Substitutions in a minibinder against a Nocardiaceae tautomerase family protein

The target was a tautomerase family protein from Nocardiaceae.

Target sequence: MPIIAVSLIEGRDPDTIRRLQDALHDAAVRTLGVPEDTVKVIIRPIPPELWCSGGETIAERRQRETIA

Starting minibinder, 79 residues: SNQLVFTVDTKGRSLPDSYARFAGDNRRNRLTADGRLELRGKANREAPRQKAAFARAATPDLAPFLRPGEEAKVELTVD

This is the structural model for those sequences.
């Protein structure tokens, strides 16, 4: 029943993502009062060049900060 | 479907600006003086406390996974 979709910049290893999925699953069960088997957690890793904010991508920000 | 959308940053902030981005119906949503997001409309009234409690519970779990200057966007859909 509940679906949790998280979008975040890519680059984390699978074990780190698995821990995040478990944490979100547990938060949903505790706060929404739903059966554990009804919870879906979807992680959407986003390439930094595809996340633009304020007219600047995360890729562009990282390049700027690295060169400084 | 009945959806909550919010963002989390490296400081663990996930409240009111994230709620203002619900499905384009920000005229119907408001922040009460005690810090609760009051969701207006039929679908928005059905489970506001549970959705806010989820956002508060999920925020500390997400924030440590973020690099400086990054955000996570979270969409909760309840059937």
């Amino acid at each position: 029943m509940p679906i949790i979709a998280v979008s975040l910049i890519e680059g984390r290893d699978p074990d780190t993502i698995r821990r995040l999925q478990d944490a979100l699953h547990d938060a949903a069960v505790r706060t929404l009062g739903v059966p554990e088997d009804t919870v879906k957690v979807i992680i959407r890793p986003i390439p930094p060049e595809l996340w633009c904010s304020g007219g600047e991508t995360i890729a562009e920000r990282r390049q700027r900060e690295t060169i400084a | 479907s009945n959806q909550l959308v919010f963002t989390v940053d490296t400081k663990g902030r996930s409240l009111p600006d994230s709620y203002a981005r619900f499905a384009g119906d920000n005229r119907r949503n408001r922040l009460t003086a005690d810090g609760r997001l009051e969701l207006r409309g039929k679908a928005n009234r059905e489970a506001p406390r549970q959705k806010a409690a989820f956002a508060r519970a999920a925020t500390p779990d997400l924030a440590p996974f973020l690099r400086p200057g990054e955000e996570a966007k979270v969409e909760l859909t309840v059937d």

All structures and binding effects described here were computed, and none was measured.

The first variant was p.Gln50Asp + p.Phe65Tyr, both in the binder's helix. Gln50 had hydrogen-bonded to the backbone of target Leu32, while Phe65 lay against target Thr16 and Leu20 and bonded through its backbone to Arg12. The pair was predicted to be damaging. The variant could not be placed reliably on the target. Aspartate may have been too short for the hydrogen bond, or the tyrosine hydroxyl unsuited to a largely nonpolar patch.

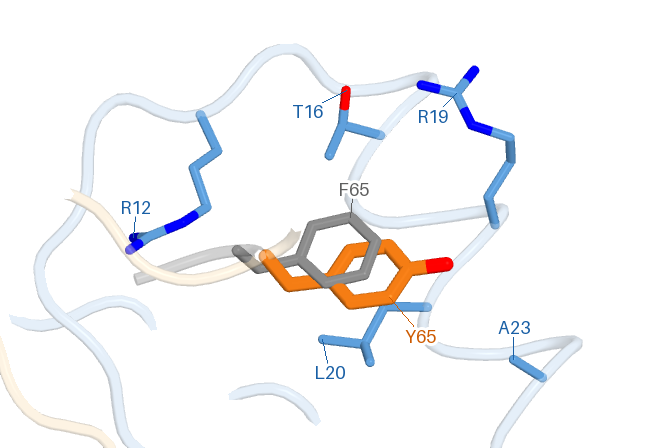
Binder p.Phe65Tyr near target Arg12, Thr16 and Leu20, with the old side chain in gray, the new one in orange and target residues in blue. These views use one predicted model apiece and draw its polar contacts as dashes; the text follows the consensus of the predictions, so the two can differ.

In p.Arg67Met + p.Glu70Met, two binder loop residues lost their charges. Arg67 had sat near the like-charged target Arg12 and Arg62, whereas Glu70 formed salt bridges with both and touched Ile9. The calculation disfavored this variant and left its binding mode uncertain. Losing the salt bridges plausibly outweighed any relief from repulsion, although the substitutions were not tested separately.

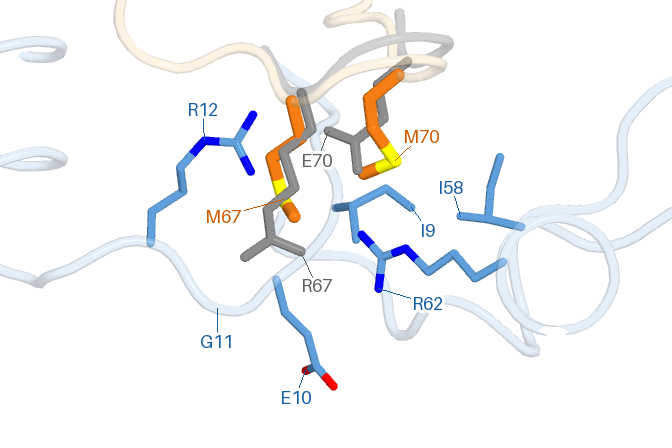
Binder p.Arg67Met + p.Glu70Met with target Ile9, Arg12 and Arg62.

The substitution p.Glu71Leu replaced a loop glutamate that only grazed target Ser7, Leu8 and Trp51. It was predicted to be tolerated, and was not kept. Leucine rested against Trp51, but this added hydrophobic contact brought no evident benefit.

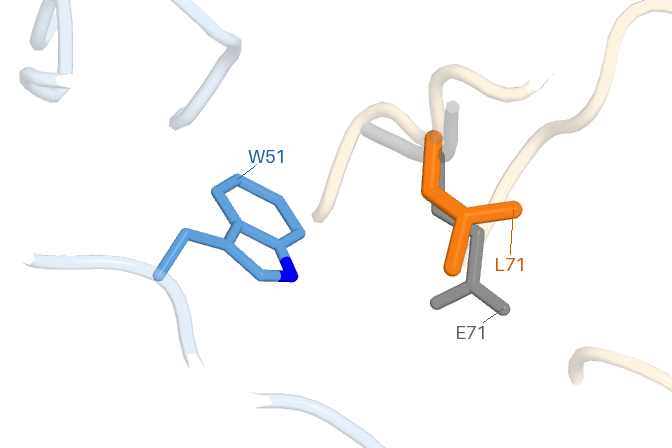
Binder p.Glu71Leu beside target Trp51.

Next came p.Phe54Ile + p.Thr77Trp. In the binder's helix, Phe54 had nestled against target Ile4, Ala27 and Ala28; in its third strand, Thr77 shared a backbone hydrogen bond with target Ile3. The combination was strongly disfavored by the calculation, and no dependable complex emerged. A smaller, branched isoleucine might have filled the phenylalanine's site poorly, but either substitution could have been responsible.

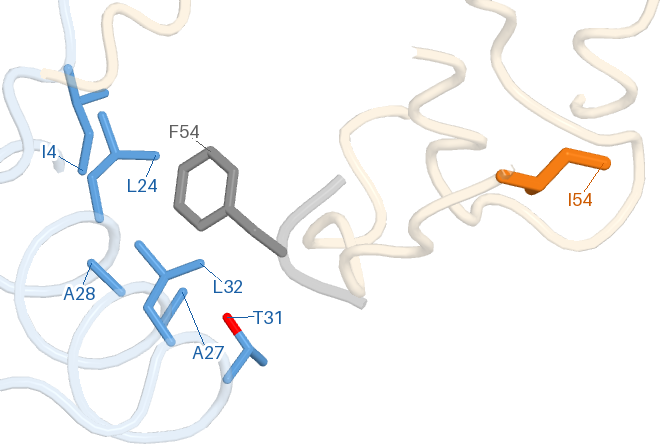
Binder p.Phe54Ile, overlaid on the earlier design's pose, with target Ile4, Ala27 and Ala28.

With p.Ala58Arg, a long, charged residue replaced a helix alanine in light contact with target Leu24 and Ala27. The predicted effect was damaging. The new contacts could not be established, but arginine probably fitted badly in a narrow, nonpolar space between the helices.

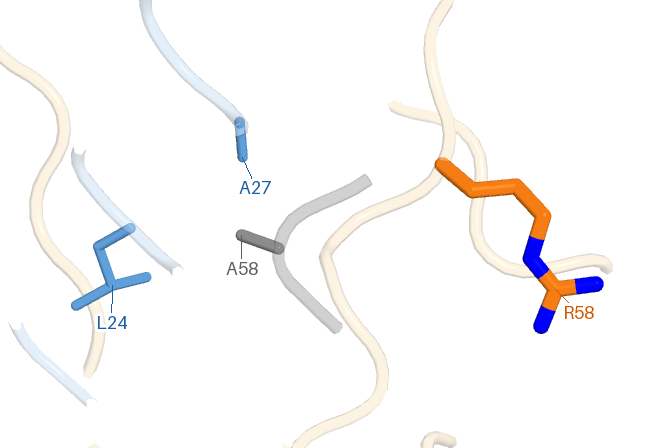
Binder p.Ala58Arg, overlaid on the earlier design's pose, with target Leu24 and Ala27.

Another helix alanine, which lay against target Thr31, was enlarged in p.Ala53Leu. The calculation disfavored the substitution. No reliable placement was obtained, so crowding against Thr31 remained only a possible explanation.

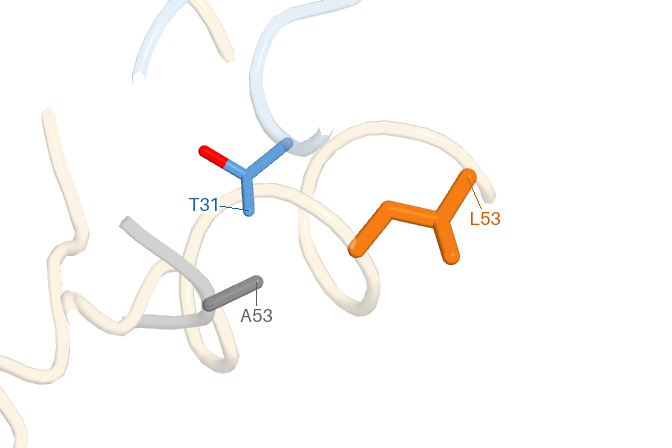
Binder p.Ala53Leu, overlaid on the earlier design's pose, with target Thr31.

The variant p.Thr77Leu + p.Asp79Val altered the binder's C-terminal end, where Thr77 paired with the backbone of target Ile3 and Asp79 lightly touched target Met1. It was predicted to be severely damaging. Its position on the target was unresolved, and contacts could not explain why making this end more hydrophobic cost so much.

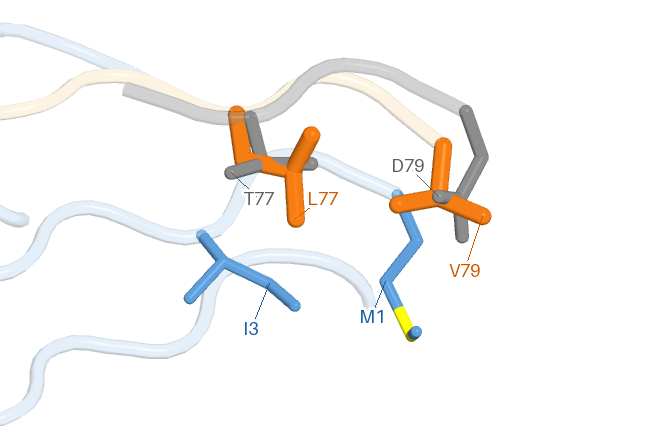
Binder p.Thr77Leu + p.Asp79Val with target Met1 and Ile3.

Just beyond the helix, p.Leu66Lys changed a loop leucine that only brushed target Arg12. The calculation strongly disfavored it and gave no trustworthy arrangement of the chains. So large an effect from so marginal a contact suggested that leucine might support the shape of the binder's own loop.

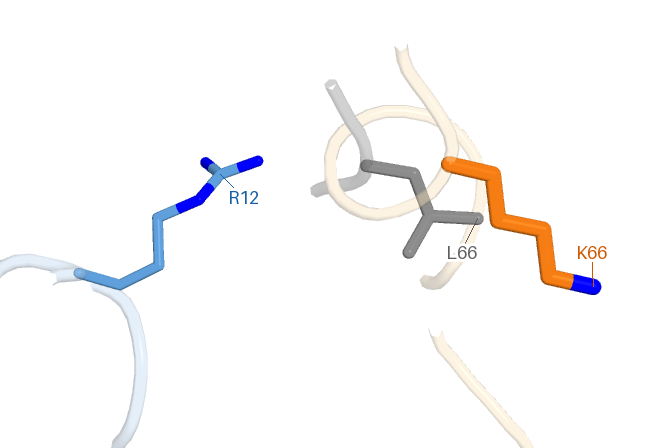
Binder p.Leu66Lys near target Arg12.

Still on the starting design, p.Asp61Ile replaced a helix aspartate that rested against target Ala23. This was predicted to be highly advantageous, and the variant became the best design so far. Ile61 contacted both Ala23 and Leu24 of the target. Elsewhere, binder Gln50 gained packing against target Leu32, and binder Arg67 was no longer close to target Arg12. The likely reason was that a hydrophobic side chain covered this nonpolar patch without the cost of stripping water from a carboxylate.

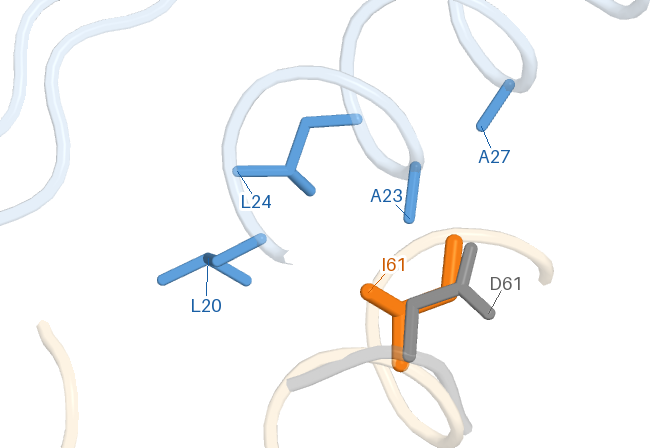
Binder p.Asp61Ile with target Leu20, Ala23, Leu24 and Ala27.

On that background, p.Ser14Ile changed a loop serine with no persistent target contact. The calculation strongly favored it, and it joined Ile61 in the best design so far. Isoleucine made no lasting contact either, and a backbone hydrogen bond between binder Asp79 and target Met1 was lost. The contacts therefore did not explain the gain, which may have arisen within the binder's fold.

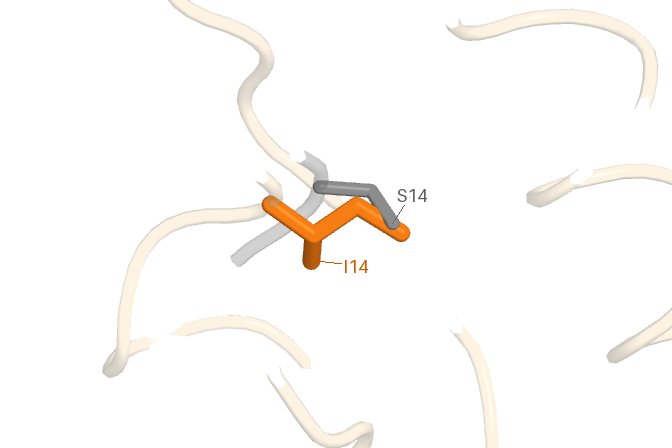
Binder p.Ser14Ile, with no target residue near enough to be drawn.

The substitution p.Leu62Tyr enlarged a helix residue seated against target Leu20 and Leu24. Its predicted effect was severely damaging. Tyrosine kept both contacts and also reached target Val6, but its bulk and polar hydroxyl were probably hard to accommodate among these aliphatic side chains.

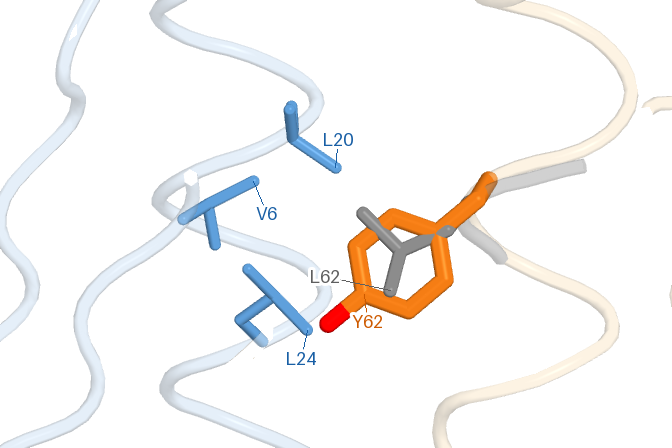
Binder p.Leu62Tyr among target Val6, Leu20 and Leu24.

In p.Leu66Glu, the loop leucine at the fringe of target Arg12 became acidic. This variant was strongly disfavored by the calculation and could not be positioned with confidence. Because both charges had fared badly here, loss of the leucine seemed a better explanation than repulsion from Arg12.

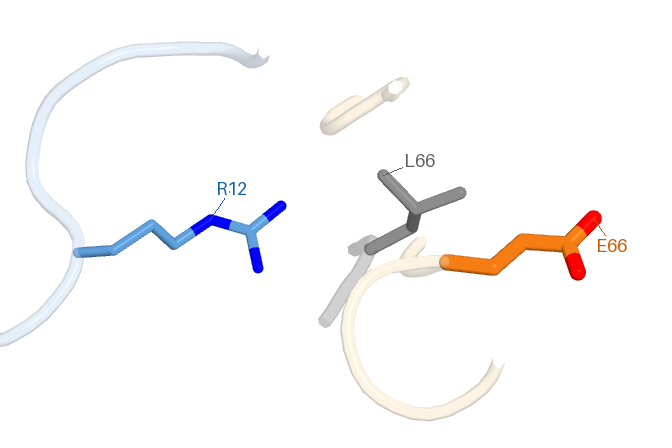
Binder p.Leu66Glu near target Arg12.

The variant p.Glu71Asn shortened and neutralized the loop residue that skimmed target Ser7, Leu8 and Trp51. The calculation was indifferent to it, and glutamate was retained. Asparagine made the same faint contacts, consistent with a peripheral position whose charge mattered little.

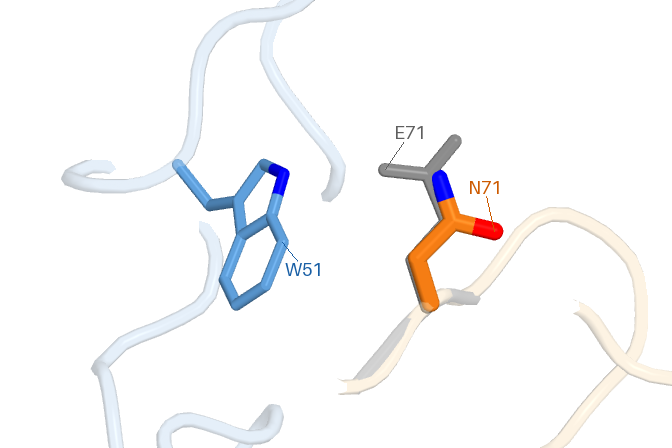
Binder p.Glu71Asn beside target Trp51.

Then p.Thr77Trp was tested alone, at the strand position paired with target Ile3. It was predicted to be tolerated, but was not carried forward. The backbone hydrogen bond persisted, as was reasonable for a bond that did not involve the side chain. This cast suspicion on p.Phe54Ile in the earlier pair, although the background had since changed.

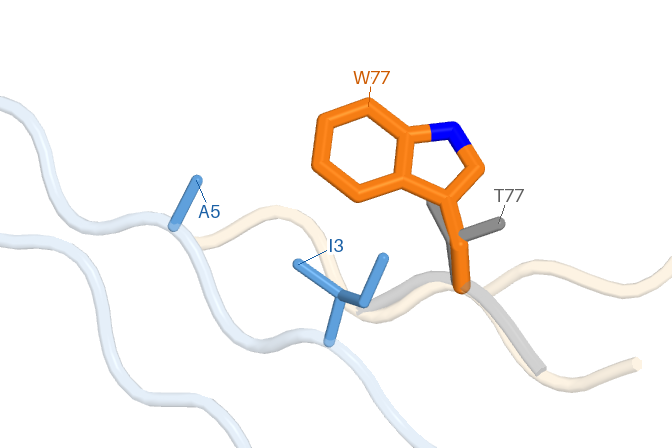
Binder p.Thr77Trp with target Ile3 and Ala5.

Two loop positions changed in p.Leu66Phe + p.Glu71Arg. Leu66 had made glancing contact with target Arg12, and Glu71 with target Ser7, Leu8 and Trp51. Together the substitutions were predicted to be highly damaging. Phe66 pressed against target Leu8, Arg71 stayed peripheral, and binder Leu62 lost its contact with target Leu24. The ring may have displaced the end of the helix, in keeping with the sensitivity of position 66, though a contribution from arginine was not excluded.

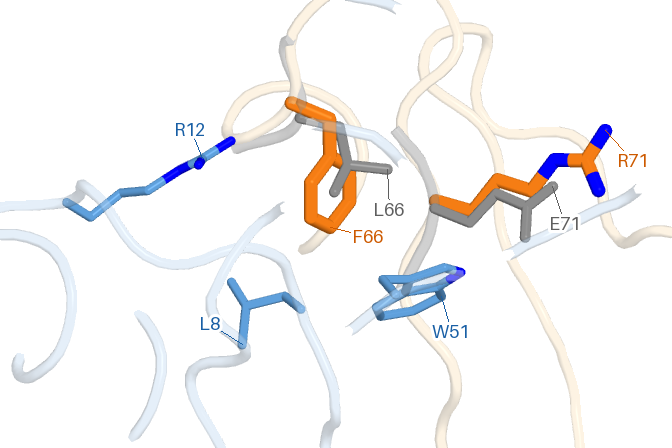
Binder p.Leu66Phe + p.Glu71Arg with target Leu8, Arg12 and Trp51.

The pair p.Leu62Glu + p.Val74Ala altered the helix leucine that met target Leu20 and Leu24 and a strand valine that met target Val6. The calculation strongly disfavored it, leaving the bound geometry undetermined. Burying a charge among leucines was a likely cost, and alanine may have removed further packing.

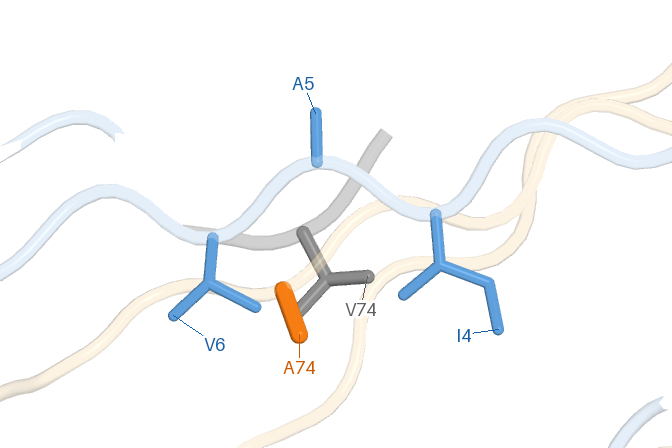
Binder p.Val74Ala opposite target Ile4, Ala5 and Val6.

In a binder loop without sustained target contact, p.Ala23Pro introduced a more rigid residue. The predicted effect was neutral, and alanine was kept. Proline likewise formed no stable contact, which probably explained the tolerance, although binder Arg67 again lay near target Arg12.

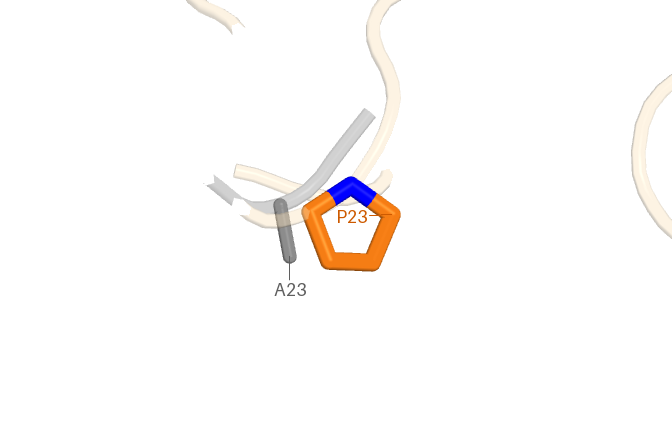
Binder p.Ala23Pro, with no target residue within drawing range.

The variant p.Lys51Leu + p.Phe65Val changed two helix residues. Lys51 had scarcely reached target Leu32, while Phe65 contacted target Thr16 and Leu20 and bonded through its backbone to Arg12. The pair was predicted to be advantageous, and both substitutions entered the best design so far. Leu51 remained marginal, and Val65 kept the Thr16 and Arg12 interactions but not the one with Leu20. Binder Arg67 gained a hydrogen bond to the backbone of target Gly11 while approaching the like-charged Arg12, and binder Val74 lost contact with target Val6. A smaller residue at 65 may have let the adjoining loop settle differently, but neither substitution could be credited alone.

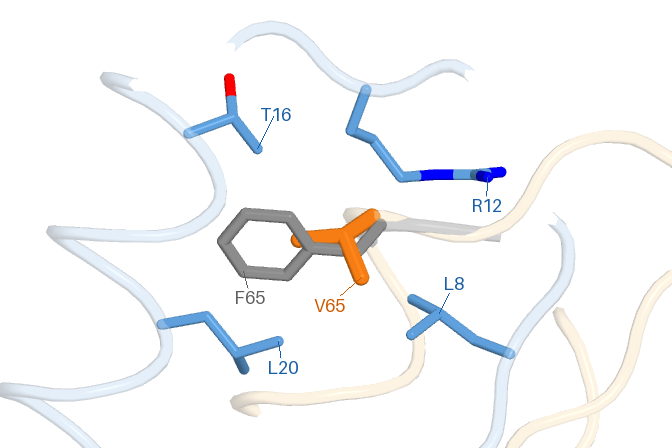
Binder p.Phe65Val with target Leu8, Arg12, Thr16 and Leu20.

With p.Phe54His, a smaller, polar ring replaced the one lying against target Ile4, Ala27 and Ala28. The substitution was predicted to be tolerated, and phenylalanine was retained. Histidine kept both alanine contacts, lost Ile4 and hydrogen-bonded to target Thr31, while binder Leu62 lost contact with target Leu20. The new bond may have offset the reduced packing.

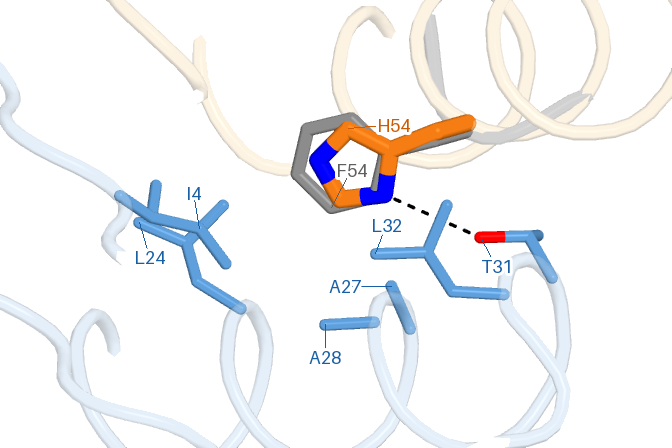
Binder p.Phe54His with target Ile4, Ala27, Ala28 and Thr31.

The best design overall was p.Ser14Ile + p.Lys51Leu + p.Asp61Ile + p.Phe65Val. The calculation strongly favored it over the starting design, and its interface was modelled with confidence.

Final sequence: SNQLVFTVDTKGRILPDSYARFAGDNRRNRLTADGRLELRGKANREAPRQLAAFARAATPILAPVLRPGEEAKVELTVD

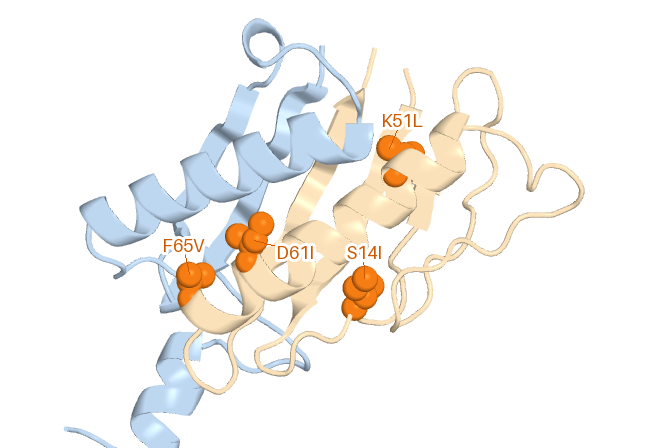
The final complex, with the target in pale blue, the binder in pale orange and side chains that differ from the start as orange spheres.

Overall, the predictions favored a binder helix presenting a closely fitted nonpolar face to the target's helix from Thr16 to Leu32. The clearest interface gain came from isoleucine in place of aspartate at binder position 61. Alongside it, the preferred residues were leucine at 62, small alanines at 53 and 58, and a flat ring, phenylalanine or histidine, at 54, with Gln50 bonding to the target backbone. Val65 and Leu51 were favored as a pair, and Ile14 for reasons the contacts did not reveal. Binder Lys73, Glu75 and Thr77 paired through their backbones with target Ser7, Ala5 and Ile3. Acidic side chains met the target's arginines, with binder Glu70 bridging to Arg12 and Arg62, and Glu75 to Arg44.

The predictions argued against larger residues at binder positions 53, 58 and 62, charges facing the hydrophobic patch, and replacement of Leu66 despite its minimal target contact. Paired substitutions that removed Gln50 or Glu70, or made the C-terminal end hydrophobic, were also disfavored. Binder positions 23, 71 and 77 accepted the single substitutions tried, with no predicted benefit.